Student: The target is the ribosomal silencing factor RsfS from the Bacteroidota/Chlorobiota group: MKPRSSKTLAINIAKIASEKLASTILILELKNVESAPADYFVICSTHSQPQTKSVFDEIYYQIKNLGITLPKIEGLDSLDWILLDYFDVVVHVMTEEARNFYKLEKLWSDAKFFTLDEENKPISFKRENLKKMFSAPTV

The starting design is a 65-residue minibinder: MSELVKEIAEEFRKRFGPTDSLIELAKAAQERLQKVKDPELKKELVKLFKELYKEYRERKRAEEQ

Backbone model:
């Protein structure tokens, strides 16, 4: 029940985001990346500010119920980008507009990228899909 | 590290030294990267911003202890 590793925590968070219908859910493995800020990032997209709040609420309460130390939180004022800092795992819940504008994961494009399959199991996110994602027009 | 990148590093360390918002640092970094066209300069800036993000998180973690 309680995740024993940062990888398992990141996967559980991604599963919760998937259950709340977040899209473009990515898990970035950063452990061996130069200047790694954490072990993992979890980044996902939402359709609206209310959905951003809903995804955040569900992550916060489900992870708390697993006995995990409460995260530091940013972004509740605007709801276009909420950050949950679980120390080894940092979670970013962003509206599609914010995700597409800031392209946060581009900074760590040398990470290993994973997404979830239909059974909520982590699978590798292929490099050619990263290029397509990063080549989208910016404002 | 080029002189332009050194100037940006000094700007960001001065601007974000007292800040406690990771989101604001990330926003400013990504906005600067979006304006850069030169691939080699962009690589240098990516390295800089990864280091700044790590420095900022390390300072925040030390403050929590």
């Amino acid at each position: 029940m309680k995740p024993r590793s940062s990888k398992t925590l990141a996967i559980n968070i991604a599963k919760i985001a998937s259950e709340k219908l977040a899209s473009t859910i990515l898990i970035l493995e950063l452990k061996n990346v130069e200047s790694a800020p954490a072990d993992y990032f979890v980044i996902c997209s939402t359709h609206s500010q209310p959905q951003t709040k809903s995804v955040f609420d569900e992550i916060y309460y489900q992870i708390k119920n697993l006995g995990i130390t409460l995260p530091k939180i940013e972004g509740l004022d605007s709801l276009d980008w909420i950050l949950l800092d679980y120390f080894d795992v940092v979670v970013h819940v962003m509206t599609e507009e914010a995700r597409n504008f800031y392209k946060l994961e581009k900074l760590w494009s040398d990470a290993k990228f994973f997404t979830l399959d239909e059974e909520n199991k982590p699978i590798s996110f292929k490099r050619e899909n990263l290029k397509k994602m990063f080549s989208a027009p910016t404002v | 590290m080029s002189e332009l990148v050194k100037e940006i590093a000094e700007e960001f360390r001065k601007r974000f030294g007292p800040t406690d918002s990771l989101i604001e640092l990330a926003k400013a970094a990504q906005e600067r990267l979006q304006k850069v066209k030169d691939p080699e300069l962009k690589k240098e800036l990516v390295k800089l911003f990864k280091e700044l993000y790590k420095e900022y998180r390390e300072r925040k973690r030390a403050e929590e202890q």

Where do they meet?

Tutor: The binder's second and third helices cover a target surface with hydrophobic residues, including W81, Y102, L107 and W108, and acidic ones, including E74, D85 and D110. All structures and binding effects here are computed from modelled interfaces, not measured.

Student: If the binder acquires K to Q at position 42 and K to R at position 50, which way does binding move?

Tutor: Upward, the predictions say. R50 keeps lysine's salt bridge to target D110 and its packing on W108, and trades packing on L107 for a hydrogen bond to that residue's backbone. Position 42 has no lasting contact either way. Neither substitution is isolated, but together they become the running best.

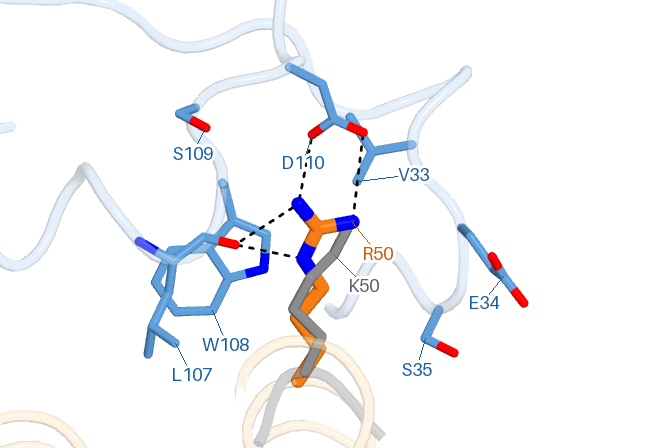
K to R at position 50 near target L107, W108 and D110, with the old side chain gray, the new one orange and target residues blue. Only one of the repeated predictions is pictured each time, with dashes for its possible hydrogen bonds; the text counts only contacts that most of the models share.

Student: Does Y to E at position 53 weaken binding?

Tutor: Yes, it is predicted to be far weaker. In the third helix, tyrosine rests against target P37, F41 and W108 and hydrogen-bonds to H92. Glutamate keeps only P37, and a charge probably suits this hydrophobic pocket poorly.

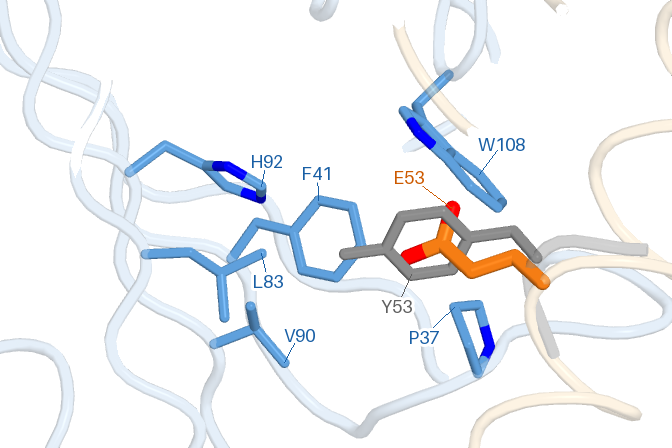
Y to E at position 53, with target P37, F41, H92 and W108.

Student: Do S to A at position 21 and E to I at position 51 hold the target more firmly?

Tutor: No, less firmly in the model. Alanine lacks the hydroxyl with which the binder's loop serine hydrogen-bonds to target E74, while position 51 only grazes target S35 before and after. The lost bond is a plausible cause, though not isolated.

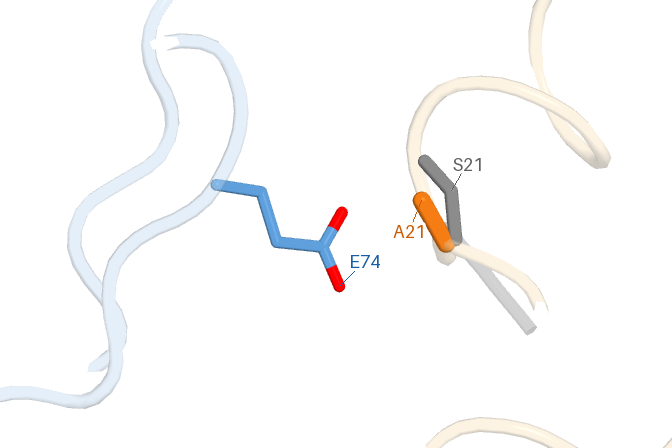
S to A at position 21, beside target E74.

Student: Any benefit from E to D at position 51 with Y to Q at position 53?

Tutor: None; the pair is a predicted liability. D51 gains a hydrogen bond to target S35, but Q53 gives up the ring's contacts and merely brushes target L107 and W108. Glutamine is uncharged, so losing the ring may matter in itself.

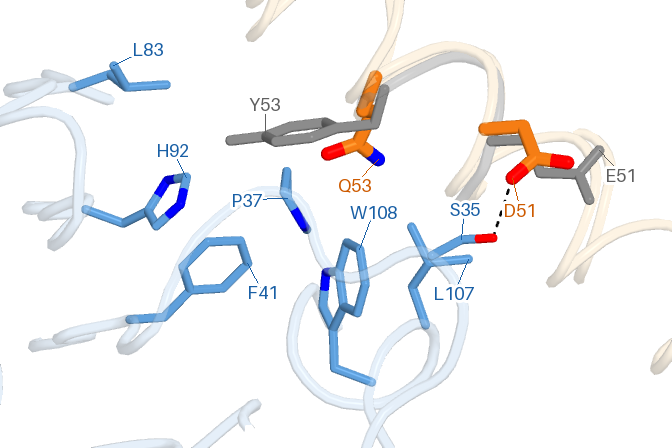
Y to Q at position 53 and E to D at position 51, with target S35, P37 and W108.

Student: Is Q to Y at position 30 a gain, a loss or neutral?

Tutor: A computed loss. In the second helix, glutamine bonds to the backbone of target Y102 and K103 and lies against Y102 and L107. Tyrosine keeps the Y102 packing but turns from L107 to F101. Binder E31 and Q34 each lose a contact, suggesting that the ring displaces them.

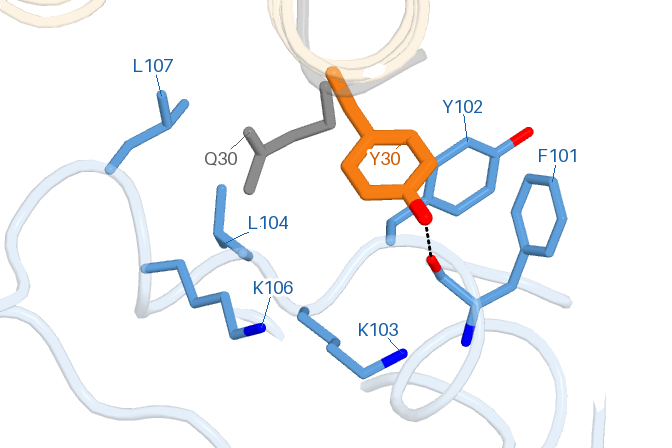
Q to Y at position 30, with target F101, Y102 and L107.

Student: Is R to I at position 50 with R to F at position 57 neutral?

Tutor: No, it is predicted to be detrimental. Both new side chains find packing, but the salt bridges to target D110 and D85 vanish, along with both arginines' hydrogen bonds to the target backbone. Hydrophobic contact apparently cannot make up for them.

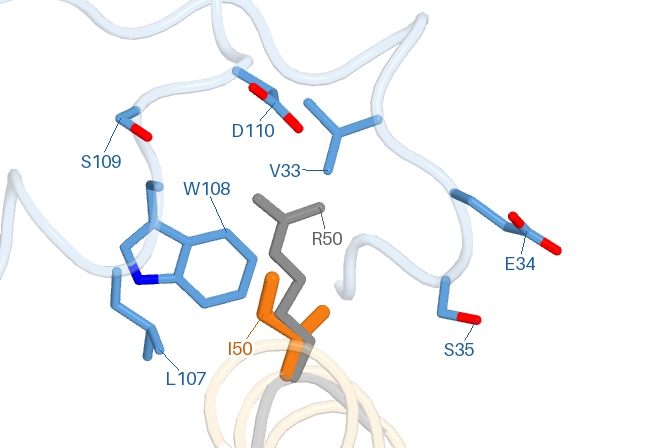
R to I at position 50, with target S35, L107, W108 and D110.

Student: Where would K to W at position 27 with E to Y at position 51 move binding?

Tutor: Sharply downward, most likely. In the running best, K27 pairs with target D80 and lies along W81 and Y102, while E51 hardly reaches the target. The variant has no reliably modelled placement, so contacts cannot tell us which substitution is responsible.

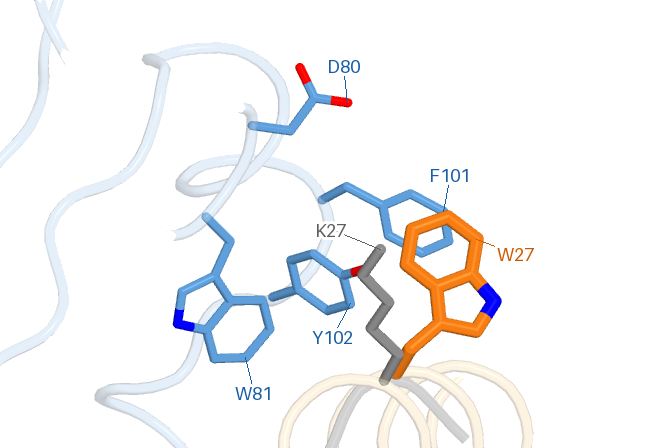
K to W at position 27, with target D80, W81 and Y102.

Student: Does Q to L at position 30 make a weaker binder?

Tutor: A stronger one, by prediction, and it becomes the running best. Leucine gives up glutamine's backbone hydrogen bonds but keeps target Y102 and L107 and adds L104. A compact hydrophobic side chain seems to fit this patch better than either an amide or a large ring.

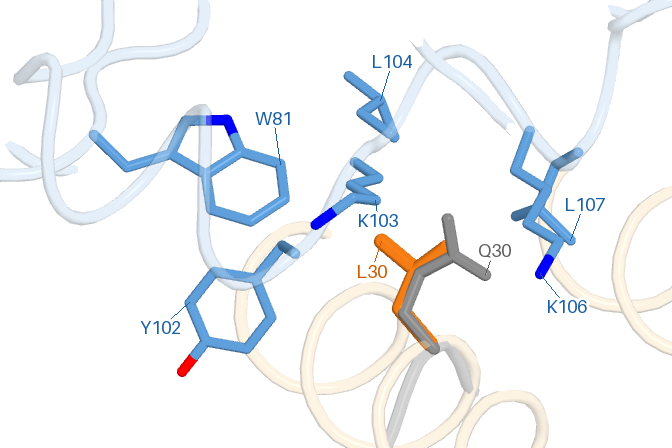
Q to L at position 30, with target Y102, L104 and L107.

Student: Do T to S at position 19 and A to L at position 26 give a firmer hold?

Tutor: Yes, firmer in the model, and both enter the running best. Alanine touches only target W81, while leucine also reaches L104. Loop position 19 makes no persistent contact, so leucine is the likelier contributor, though untested alone. The gain comes despite binder L22 losing target L83, and Y53 losing F41 and H92.

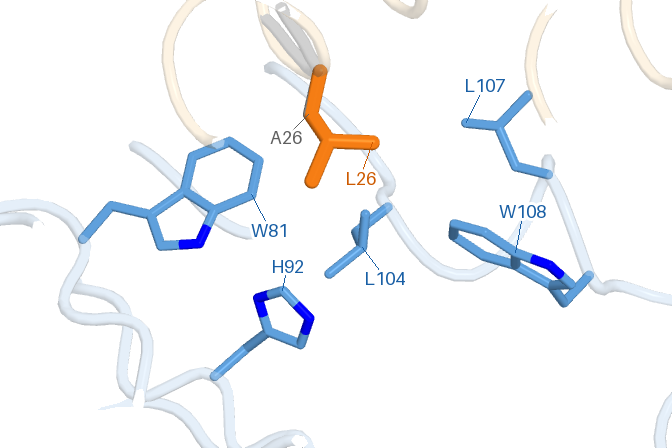
A to L at position 26, with target W81 and L104.

Student: Any benefit from E to Q at position 51 with R to Y at position 57?

Tutor: None; predicted binding falls. Q51 gains a hydrogen bond to target S35. Y57 hydrogen-bonds to target D85 and the F87 backbone, but loses arginine's salt bridge and its bond to the P37 backbone. The missing charge may be the cost.

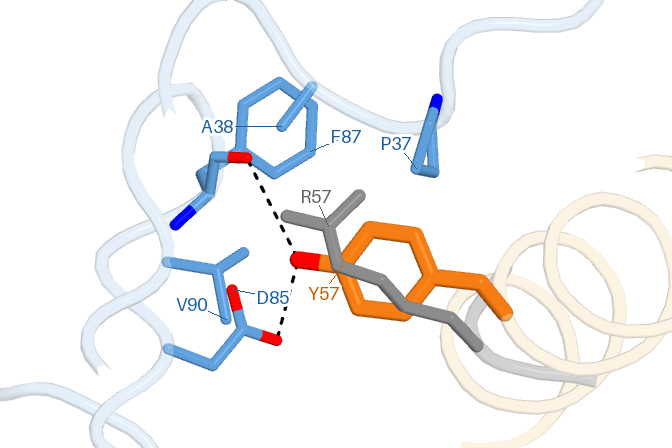
R to Y at position 57, with target P37, D85 and F87.

Student: How would you label L to N at position 26?

Tutor: A predicted loss. Asparagine keeps target W81 but loses L104, and binder Y53 slips off target W108. The two side chains are similar in size, which suggests that hydrophobic character matters here.

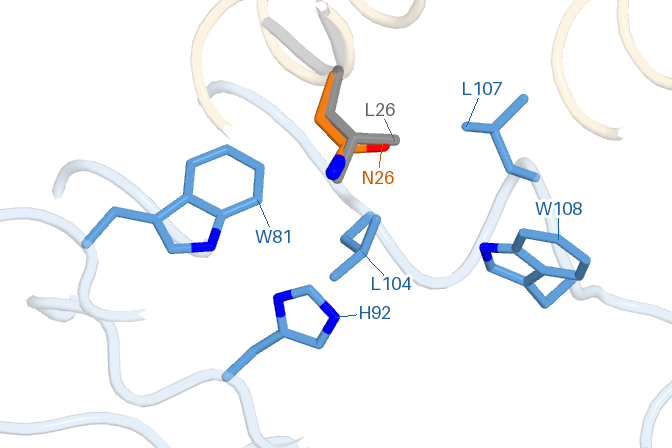
L to N at position 26, with target W81 and L104.

Student: Is L to A at position 22 with R to L at position 50 neutral?

Tutor: No, it is computed to be very detrimental. A22 keeps the backbone hydrogen bond to target E74. L50 still touches target W108 but loses the D110 salt bridge and the L107 backbone bond. Binder I23, L26 and E31 also shed contacts, and either substitution could contribute.

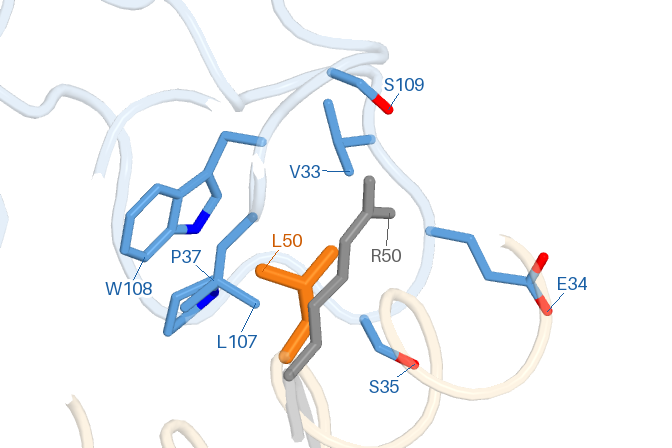
R to L at position 50, with target L107 and W108.

Student: Which way does binding go with R to K at both positions 50 and 57?

Tutor: Probably nowhere; the prediction is about level, and the running best stays. The lysines keep the salt bridges to target D110 and D85. K57 retains both backbone bonds, while K50 packs against target L107 instead of bonding to it. Positive charge seems more important than arginine itself, which cautions against crediting R50 alone for the first round.

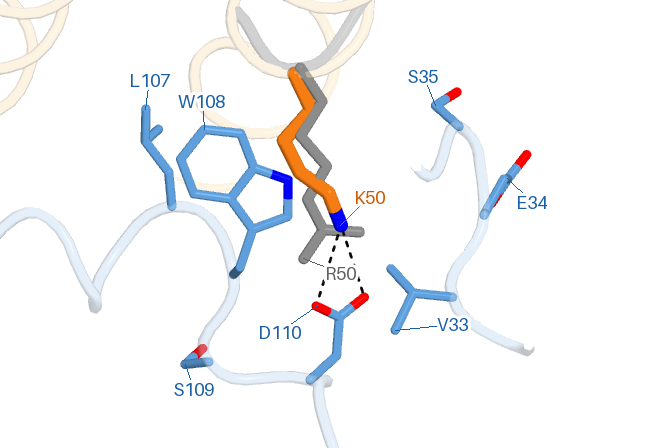
R to K at position 50, with target L107, W108 and D110.

Student: Do L to K at position 22 and R to E at position 57 weaken binding?

Tutor: Yes, according to the model. K22 adds packing and a salt bridge to target D85, but E57 loses arginine's bonds and puts a negative charge beside that same aspartate. Repulsion plausibly outweighs what lysine adds.

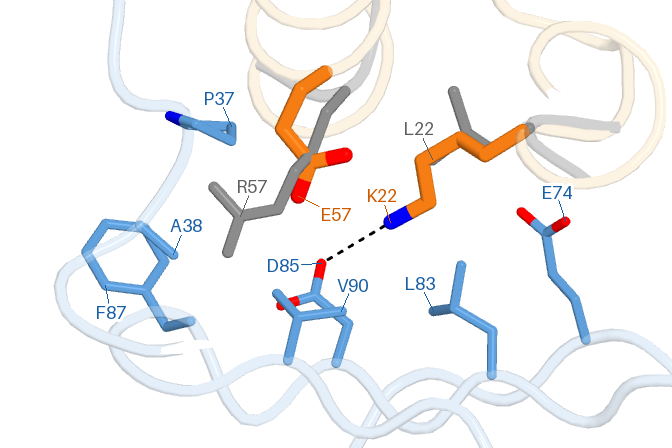
L to K at position 22 and R to E at position 57, with target E74, L83 and D85.

Student: Does K to N at position 27 hold the target more firmly?

Tutor: No, far less firmly, as predicted. Asparagine still contacts target W81 and Y102, even hydrogen-bonding to the latter, but the D80 salt bridge is gone. Binder E31 loses its own bond to Y102, and I23 loses target I82. Lysine's reach and charge appear important.

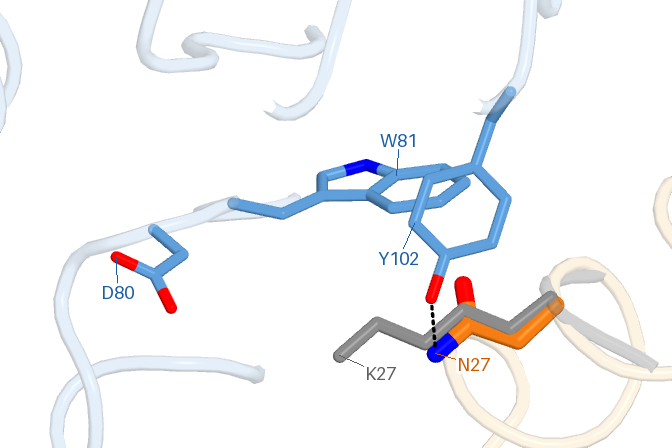
K to N at position 27, with target D80, W81 and Y102.

Student: Any benefit from I to M at position 23?

Tutor: None; it is an expected liability. Methionine keeps isoleucine's contacts with target E74, W81, I82 and L83 and adds G75, while binder L26 loses target L104. The contacts don't clearly explain the drop, though the stiffer, branched isoleucine may fit better.

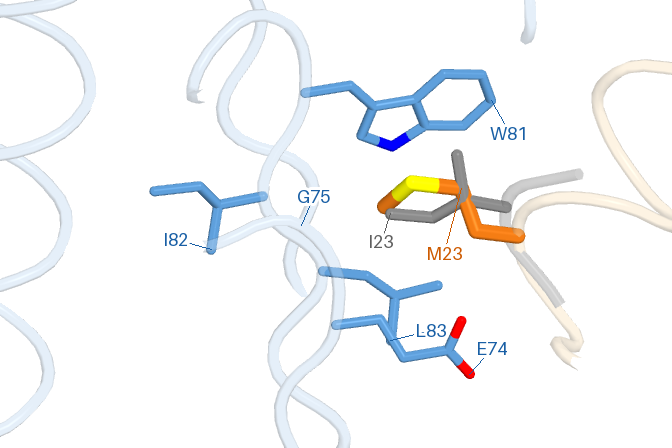
I to M at position 23, with target E74, G75, W81, I82 and L83.

Student: Which design is best overall?

Tutor: The one from the ninth round: MSELVKEIAEEFRKRFGPSDSLIELLKAALERLQKVKDPELQKELVKLFRELYKEYRERKRAEEQ

It carries S19, L26, L30, Q42 and R50. Its interface is confidently modelled, and its predicted binding is far better than the starting design's.

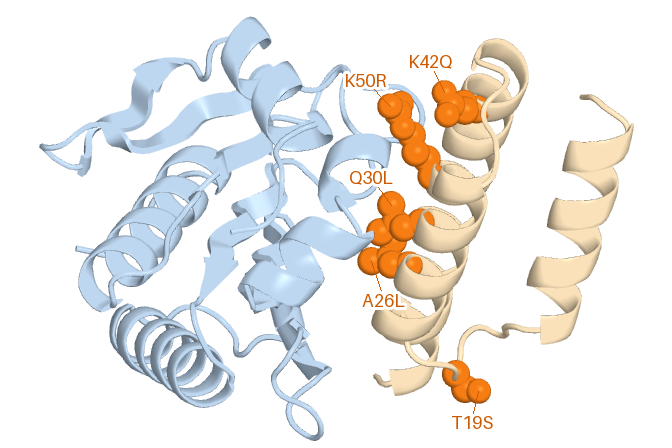
The final complex, with the target pale blue, the binder pale orange and side chains that differ from the start as orange spheres.

Student: What does this target want from a binder?

Tutor: The predictions favor a hydrophobic centre with positive charges around it. That means isoleucine at binder position 23 and leucines at 26 and 30, covering the target's W81, Y102, L104 and L107, plus tyrosine at 53 against P37 and W108. They favor lysine at 27 for target D80, and arginine or lysine at 50 and 57 for D110 and D85. Serine at 21 appears worth keeping for target E74.

They disfavor removing those positive charges, putting acid at 53 or 57, an amide at 26 or 53, tyrosine at 30, or methionine at 23. The evidence for positions 21, 50 and 57 comes from paired substitutions, so it is less certain.